Designing a helical binder for a Cof-type hydrolase

How does a helix hold on to a surface that mixes greasy and charged groups? This site on a Cof-type HAD-IIB family hydrolase from Lactobacillaceae places alanine, tryptophan and glutamine on a helix, beside loops bearing acidic and basic side chains. A binder has to cover the hydrocarbon without stranding the charges. All structures here are modelled, so every binding effect is a prediction.

The target sequence: MKKRGAFDLRYRLILSDIDGTLLNSNHQLTDEVKTAIKDYAAAGGTFVLASARPPLAMTALAHQMGLDVPLASLNGAVICQPQHGDLKILSATPWPAGIGSQAYEALAKLALSLNIFSGAHWYVNVVDAWVQQEAAITGFGAETAPMEQMLAEGLPVHKMLCMGEPAVVDRAEAIILAHPEWQLVASRSKRTYLEIVRQGVSKEAALRQLSDLFAIPMTETMALGDGENDLPMLKTAALGVTLANGLPVVLDAIKTVVPDNDHDGAAVAIRKYAMAKA

The starting binder: SAEELIRRIKARYNREANAVMFKMIPLHKQIDDADDQLAWLRHAGSDDRARIRELRRLIRRLERQLDRHRRELARVKRRFEREMREAERLARQ

Predicted complex (target, then binder):
Amino acid sequence: MKKRGAFDLRYRLILSDIDGTLLNSNHQLTDEVKTAIKDYAAAGGTFVLASARPPLAMTALAHQMGLDVPLASLNGAVICQPQHGDLKILSATPWPAGIGSQAYEALAKLALSLNIFSGAHWYVNVVDAWVQQEAAITGFGAETAPMEQMLAEGLPVHKMLCMGEPAVVDRAEAIILAHPEWQLVASRSKRTYLEIVRQGVSKEAALRQLSDLFAIPMTETMALGDGENDLPMLKTAALGVTLANGLPVVLDAIKTVVPDNDHDGAAVAIRKYAMAKA
Amino acid sequence: SAEELIRRIKARYNREANAVMFKMIPLHKQIDDADDQLAWLRHAGSDDRARIRELRRLIRRLERQLDRHRRELARVKRRFEREMREAERLARQ
Repeated sequence: MKKRGAFDLRYRLILSDIDGTLLNSNHQLTDEVKTAIKDYAAAGGTFVLASARPPLAMTALAHQMGLDVPLASLNGAVICQPQHGDLKILSATPWPAGIGSQAYEALAKLALSLNIFSGAHWYVNVVDAWVQQEAAITGFGAETAPMEQMLAEGLPVHKMLCMGEPAVVDRAEAIILAHPEWQLVASRSKRTYLEIVRQGVSKEAALRQLSDLFAIPMTETMALGDGENDLPMLKTAALGVTLANGLPVVLDAIKTVVPDNDHDGAAVAIRKYAMAKA
Repeated sequence: SAEELIRRIKARYNREANAVMFKMIPLHKQIDDADDQLAWLRHAGSDDRARIRELRRLIRRLERQLDRHRRELARVKRRFEREMREAERLARQ
């Protein structure tokens, strides 16, 4: 049983999206939201960031935000903890054994930039224009490596990012759909991007994994999010909270609504619901 | 050597293809931004028909610019393929 501090936390685990949820419209974490997160952690709560970003990009963003918290990176495919200049992998959900090699062989025939995220690493065969653009956006660079050989030797794949012409991305998506036995799911974040993870990887699944990892029952979980892709996570948490800037479909589905991200809604959510005295 | 020739052909192709792709990537970003705005307008139930027409016209203009770059990239690729076939033929001697 958890030792009592100044409060009994109603929800001992919070999983929160970043953009449009914790960050305001200027892409900043306000002092009020930051302080609420830190107060929650000081009271014994576990606050976790969720993002599609890879581990190193999430680590850099958390550092910029001034937060030292666990990270559900790659939408939960890699759950990690920053540790004094290092990164500890707490859980990882790789593609099924052998599928990285098979999928890479099929996709390498297409004119695409193939990018493999394996744990904390971002591997490419060549740094092309797509890779350089992505590195500029994320603030870290890819490692050049002999991808086909590494995959044949069992390199774990947590996410593949295919970048290229939309018609070629369409063909890559069709290849993934034609192989249900690979147990992969592909999504288009942009017309030029295809992101491929193992079936079952989601922010919802990450919440369940975090509940197990930290020994906090699902009945004591809270989730924060504003986008349609957050709905499964918000519905699965014991308390799903959205913000007034949430998409209409989210506002229709989630009963607990706090002020928008320009009025410190995340801080209100934390203080009002998670830190309420029993 | 044939191996050095092949390396030089690949390096030239990479440089030329990247140069074209650097011109294409910002156009794709502008199309993605315009598509996002159209999707948001549809989801919100907006009837701002002038804005929708403006965004669609922008996308068509950007696609025409992309088509010019696609043709340039195709020329770069055809040159590469021709040079590789010649280099591989010489390597078999």

The binder has 93 residues, so every residue numbered above 100 below is the target's. Each step is compared with the reference, the leading design at that point, and its swaps are kept only if they improve on it.

The first step swaps phenylalanine 22 to tyrosine, aspartate 32 to glutamate and arginine 70 to glutamine. The modelled interaction gets weaker. Tyr22 and Glu32 add hydrogen bonds to Gln132 and the Arg191 backbone, but position 70 trades its salt bridge with Glu165 for a hydrogen bond, and Glu63 loses its bridge to Arg191. The lost charge pairs may outweigh the gains.

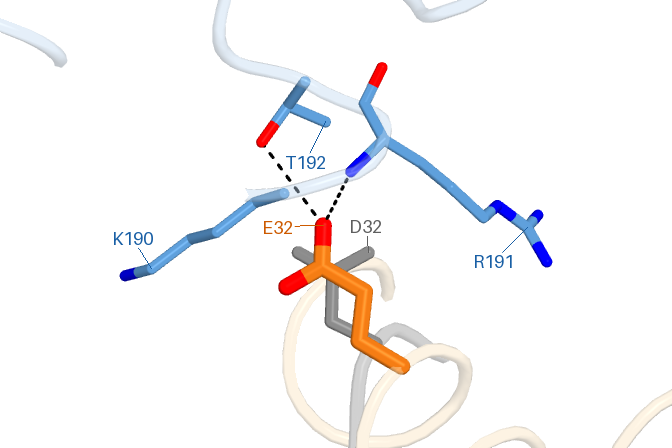
Aspartate 32 to glutamate near Lys190, Arg191 and Thr192, with the old side chain gray, the new one orange and target residues blue. The close-ups each come from a single predicted structure, whose polar contacts are dashed; a bond that most other predictions lack is treated as absent in the text.

Swapping methionine 24 to phenylalanine, on the binder's first helix, is expected to hurt badly. Both side chains rest against Glu165, so the contacts offer little explanation. A rigid ring may fit beside that carboxylate less comfortably than a flexible chain.

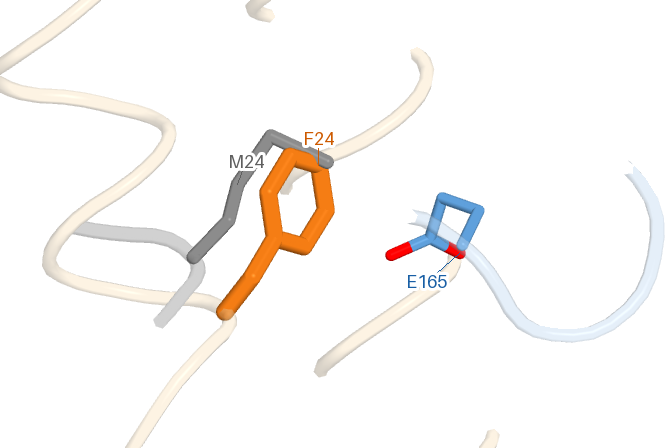
Methionine 24 to phenylalanine beside Glu165.

Next door, isoleucine 25 to methionine weakens the modelled interaction. Methionine reaches the same Ala129, Trp130 and Gln133 on the target helix. The difference may lie in shape, with branched isoleucine filling the space more snugly.

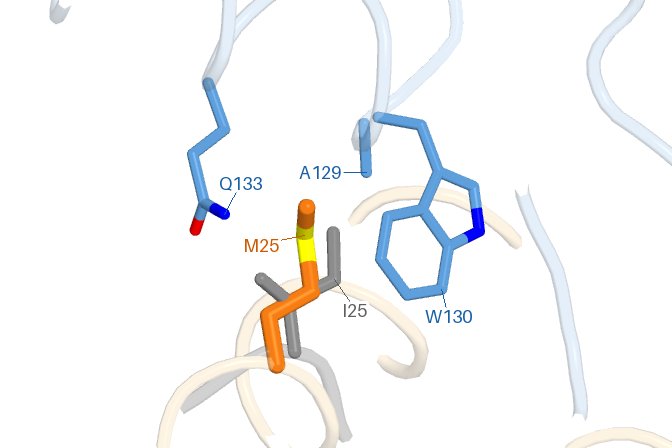
Isoleucine 25 to methionine among Ala129, Trp130 and Gln133.

Asparagine 18 to histidine, histidine 43 to isoleucine and glutamate 63 to tyrosine come together, and the modelled interaction gets much weaker. The binder can no longer be placed reliably. The original residues supplied a hydrogen bond to the Ala129 backbone, contact with Pro248 and Val249, and a salt bridge to Arg191, and any of these could matter.

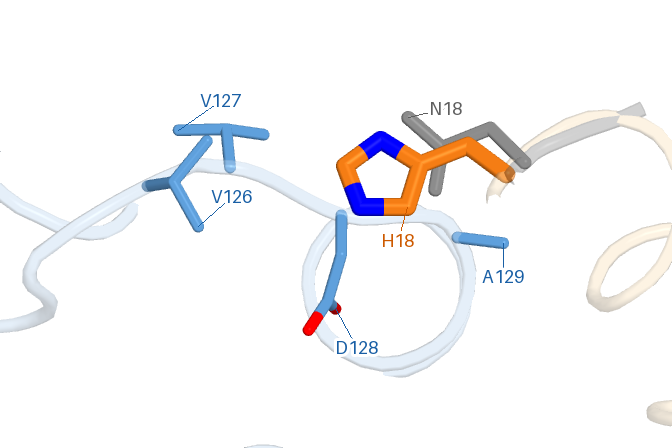
Asparagine 18 to histidine near Asp128 and Ala129, with the variant laid onto the earlier design's pose.

The next step takes asparagine 18 to methionine, methionine 21 to leucine and isoleucine 31 to methionine. It is expected to hurt severely, and the binder's position is again uncertain. Methionine cannot reproduce Asn18's hydrogen bond, a plausible cost, though the other swaps cloud the cause.

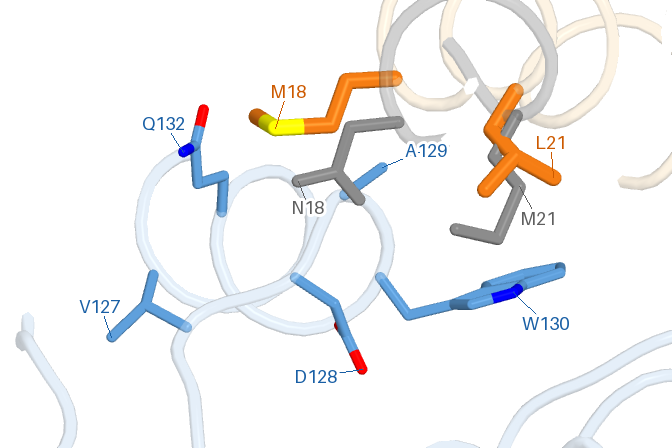
Asparagine 18 to methionine and methionine 21 to leucine near Asp128, Ala129 and Trp130.

With asparagine 14 to leucine, lysine 29 to asparagine and arginine 51 to lysine, the modelled interaction gets stronger. Positions 14 and 29 previously made no lasting contact. Now Leu14 meets the hydrocarbon of Val126, and Asn29 hydrogen bonds to Gln133, while position 51, on the second helix, stays out of contact. The new pairings are the likely contributors, and all three swaps enter the reference.

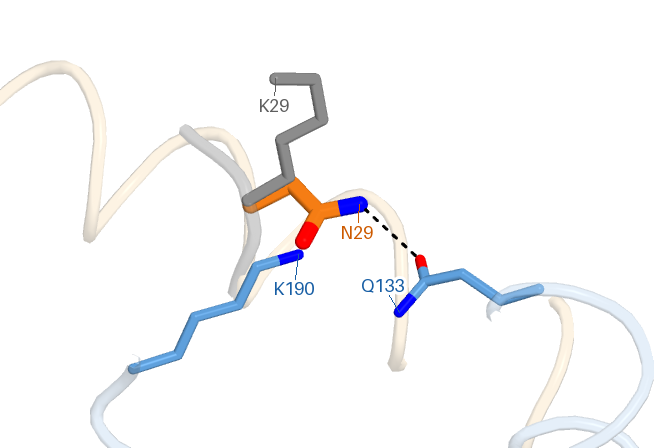
Lysine 29 to asparagine near Gln133 and Lys190.

Trimming isoleucine 31 to valine leaves the modelled interaction essentially unchanged. Either branched side chain leans on Arg191, so the extra carbon seems dispensable. The reference keeps isoleucine.

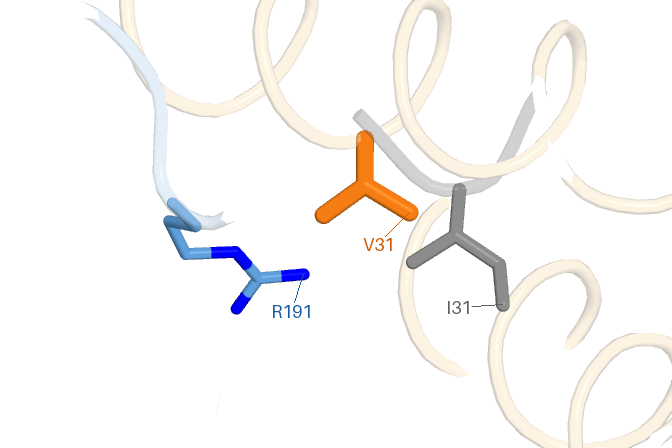
Isoleucine 31 to valine beside Arg191.

Phenylalanine 22 to alanine, histidine 28 to tyrosine and asparagine 29 to aspartate are together expected to hurt. Ala22 only grazes Ala129 and misses Gln132, while Tyr28 keeps the hydrogen bond to Glu165 but leaves Trp130. Asp29 exchanges Gln133 for a salt bridge with Lys190, and Asp35 replaces Glu63 as Arg191's partner. The new charge pairs apparently cannot make up for what is lost.

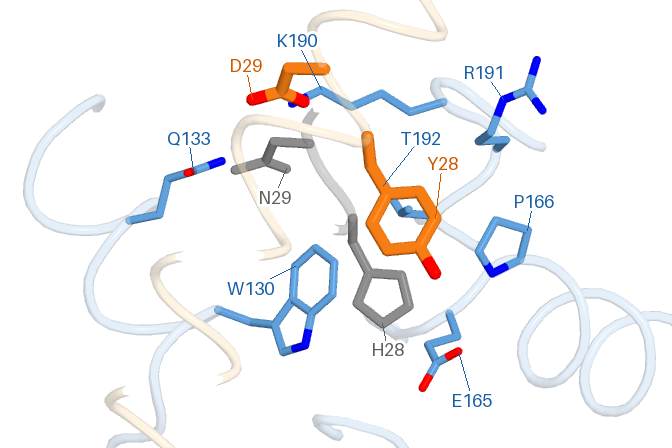
Histidine 28 to tyrosine and asparagine 29 to aspartate near Trp130, Gln133, Glu165 and Lys190.

On its own, methionine 21 to leucine is expected to help. Methionine only brushed Ala129 and Trp130, whereas leucine settles against both, and Leu14 now also reaches Asp128. A compact, branched side chain seems to cover this nonpolar patch better. Leu21 joins the reference, a reminder that a useful swap can hide in a combination that fares badly.

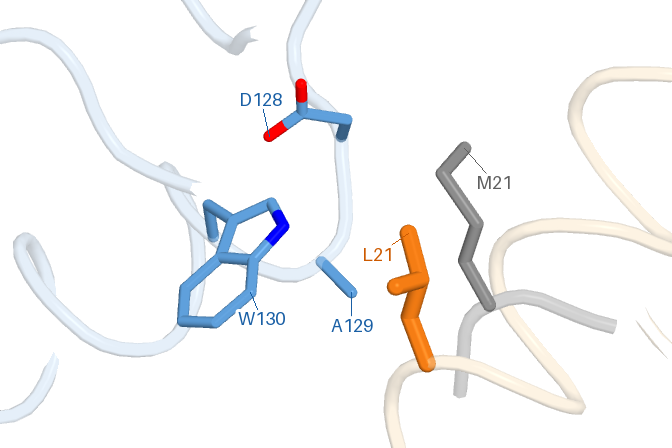
Methionine 21 to leucine near Asp128, Ala129 and Trp130.

Changing isoleucine 25 to valine, histidine 43 to glutamine and arginine 70 to phenylalanine makes the modelled interaction far weaker, with no dependable binding arrangement. These swaps shorten the side chain facing Trp130, remove the ring beside Pro248 and take away Glu165's positive partner. Their effects cannot be separated.

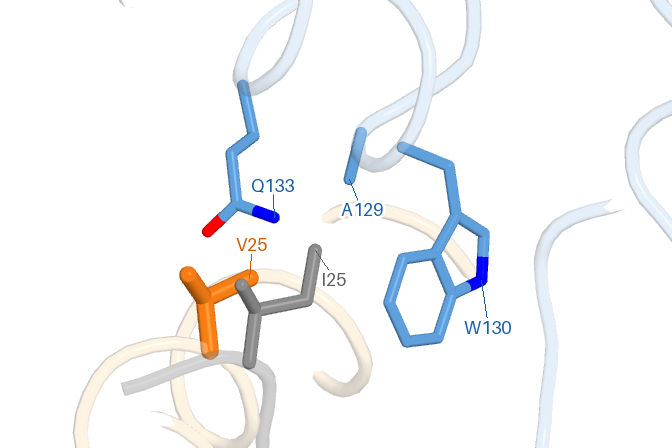
Isoleucine 25 to valine near Ala129, Trp130 and Gln133, with the variant superimposed on the earlier design's pose.

Another step combines leucine 14 to arginine, leucine 21 to lysine and isoleucine 31 to leucine. The modelled interaction weakens. Arg14 lets go of Val126 and Asp128, and Lys21 merely skims Ala129 and Trp130. Leu31 still meets Arg191, although His28 loses a hydrogen bond to that residue. Long, charged side chains probably prefer water to the patch the leucines covered.

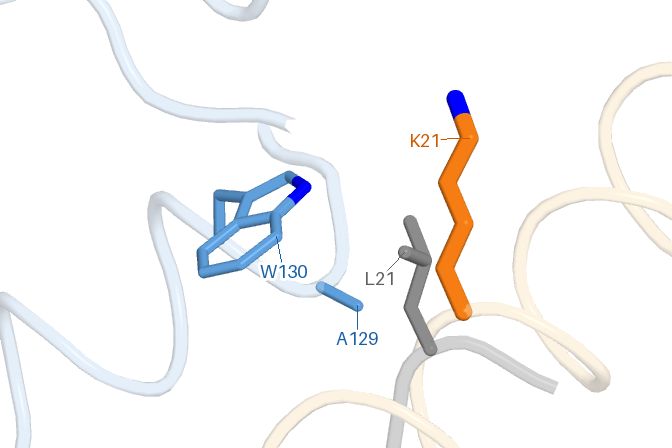
Leucine 21 to lysine beside Ala129 and Trp130.

On the second helix, glutamate 63 to alanine is expected to hurt. The salt bridge with Arg191 disappears, and so does Ile31's contact with that arginine. This suggests that the glutamate both balances the charge and holds Arg191 where the first helix can meet it.

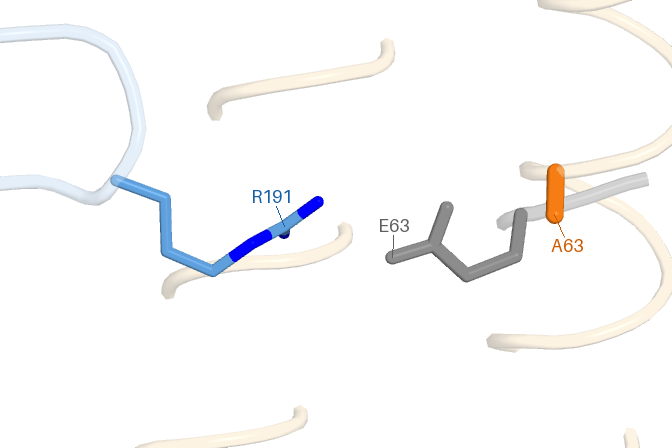
Glutamate 63 to alanine near Arg191.

When histidine 28 goes to tryptophan, the modelled interaction gets weaker. The larger ring touches Trp130, Glu165, Pro166 and Thr192, but lacks histidine's hydrogen bonds to Glu165 and Arg191. Ile31 also parts from Arg191. Tyrosine kept the Glu165 bond in an earlier weakened combination, so histidine's small size may matter along with its polarity.

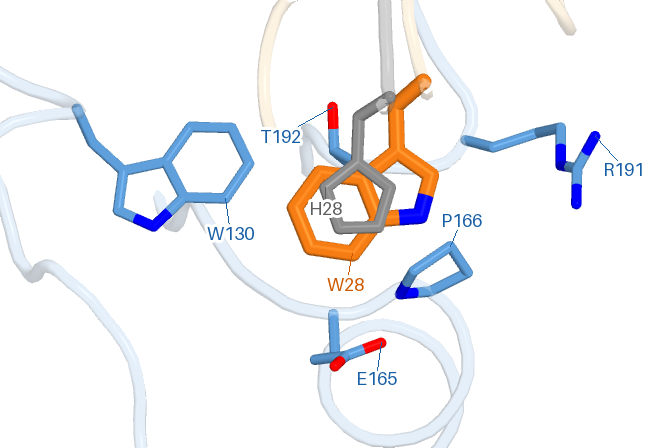
Histidine 28 to tryptophan among Trp130, Glu165, Pro166, Arg191 and Thr192.

Leucine 14 to asparagine, isoleucine 25 to alanine and histidine 43 to glutamine are expected to hurt greatly. The model cannot settle on a placement. Stripping hydrocarbon from the positions facing Val126 and Trp130 is a reasonable suspect, as is the change beside Pro248.

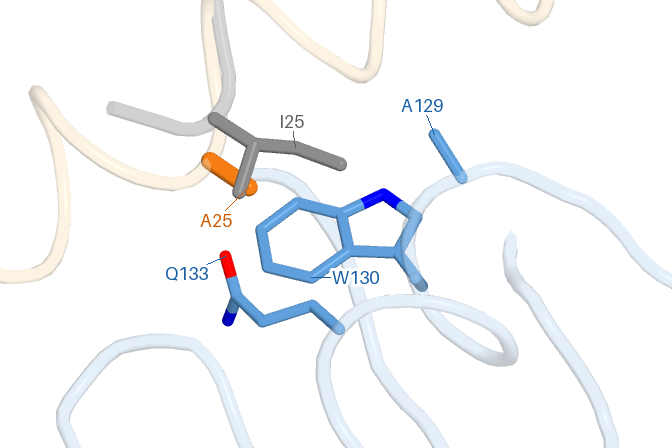
Isoleucine 25 to alanine near Ala129, Trp130 and Gln133.

Swapping phenylalanine 22 to leucine, histidine 43 to leucine and leucine 66 to phenylalanine sharply weakens the modelled interaction and leaves the binder's placement in doubt. Rings vanish beside Gln132 and Pro248, and one appears where Leu66 just reached Arg191. All the new side chains are greasy, so hydrophobicity alone seems insufficient.

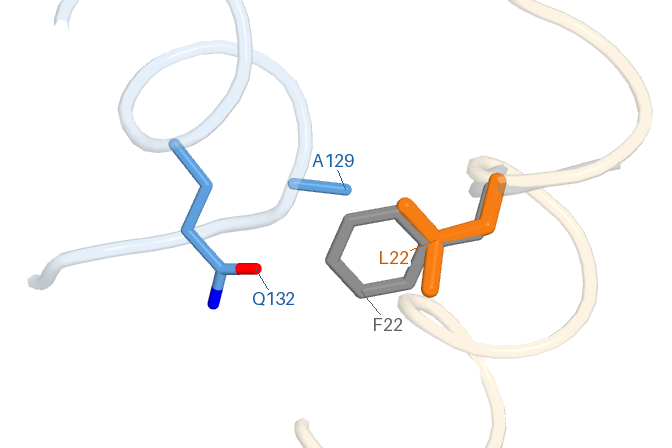
Phenylalanine 22 to leucine beside Ala129 and Gln132.

Histidine 69 to tyrosine is expected to make little difference. Neither ring on the second helix engages the target consistently, and the reference stays as it is.

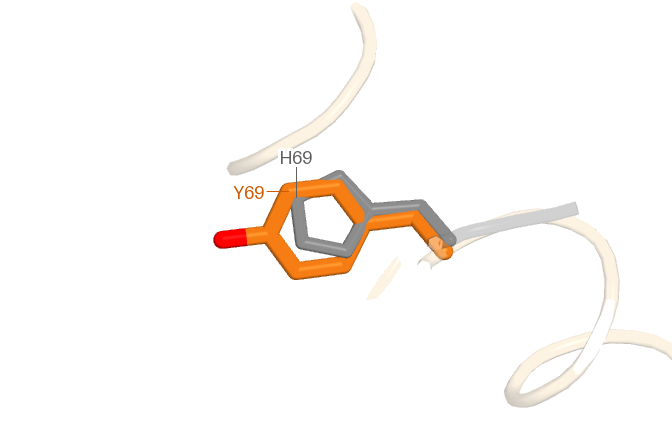
Histidine 69 to tyrosine, with no target residue close enough to draw.

Asparagine 18 to tyrosine, isoleucine 31 to glutamate and arginine 70 to tyrosine leave the modelled interaction much weaker, without a trustworthy docked structure. The swaps remove the amide that bonded to Ala129's backbone, the nonpolar support for Arg191 and the charge paired with Glu165. Each is a possible cause.

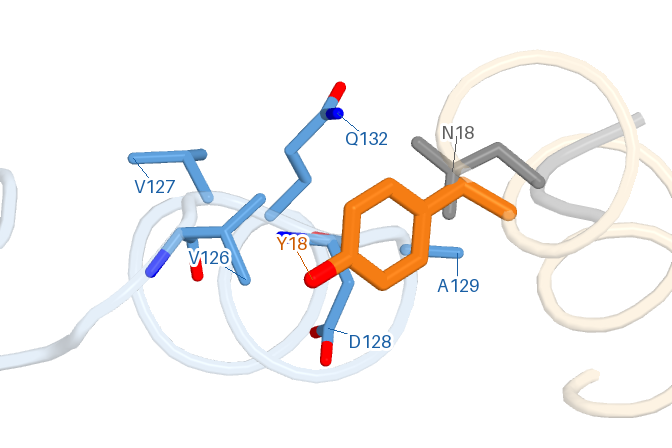
Asparagine 18 to tyrosine near Asp128 and Ala129, with the variant overlaid on the earlier design's pose.

The best design overall carries Leu14, Leu21, Asn29 and Lys51. It is predicted to bind better than the start, with a confidently modelled interface.

Its sequence: SAEELIRRIKARYLREANAVLFKMIPLHNQIDDADDQLAWLRHAGSDDRAKIRELRRLIRRLERQLDRHRRELARVKRRFEREMREAERLARQ

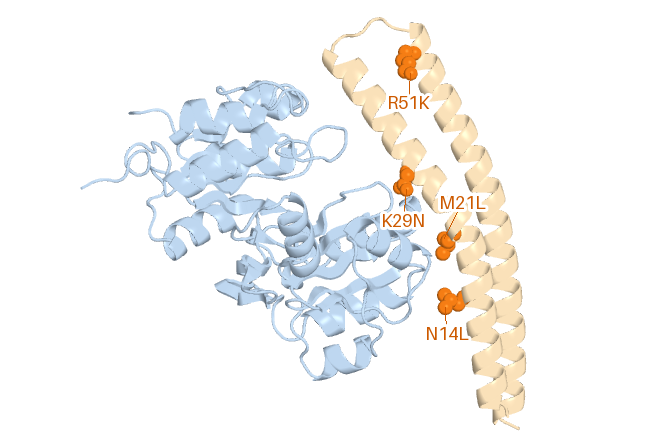
The final complex, with the target pale blue, the binder pale orange and side chains that differ from the start as orange spheres.

For this target, the predictions favor branched hydrocarbon along the binder's first helix: Leu21 and Ile25 against Ala129 and Trp130, and probably Leu14 against Val126. Around the charged loops they favor flexible Met24 beside Glu165, compact, hydrogen-bonding His28, and acidic Glu63 opposite Arg191. Position 31 takes isoleucine or valine about equally well.

The case for other positions rests on combined swaps and is less certain. It points to amides at 18 and 29 for the Ala129 backbone and Gln133, phenylalanine at 22, histidine at 43 beside Pro248, and arginine at 70 for Glu165. Every variant that altered Asn18 or His43 lost its reliable placement.

The predictions argue against bulkier rings at 24 and 28, methionine at 25, removing the charge at 63 and, more tentatively, adding charges at 14 and 21.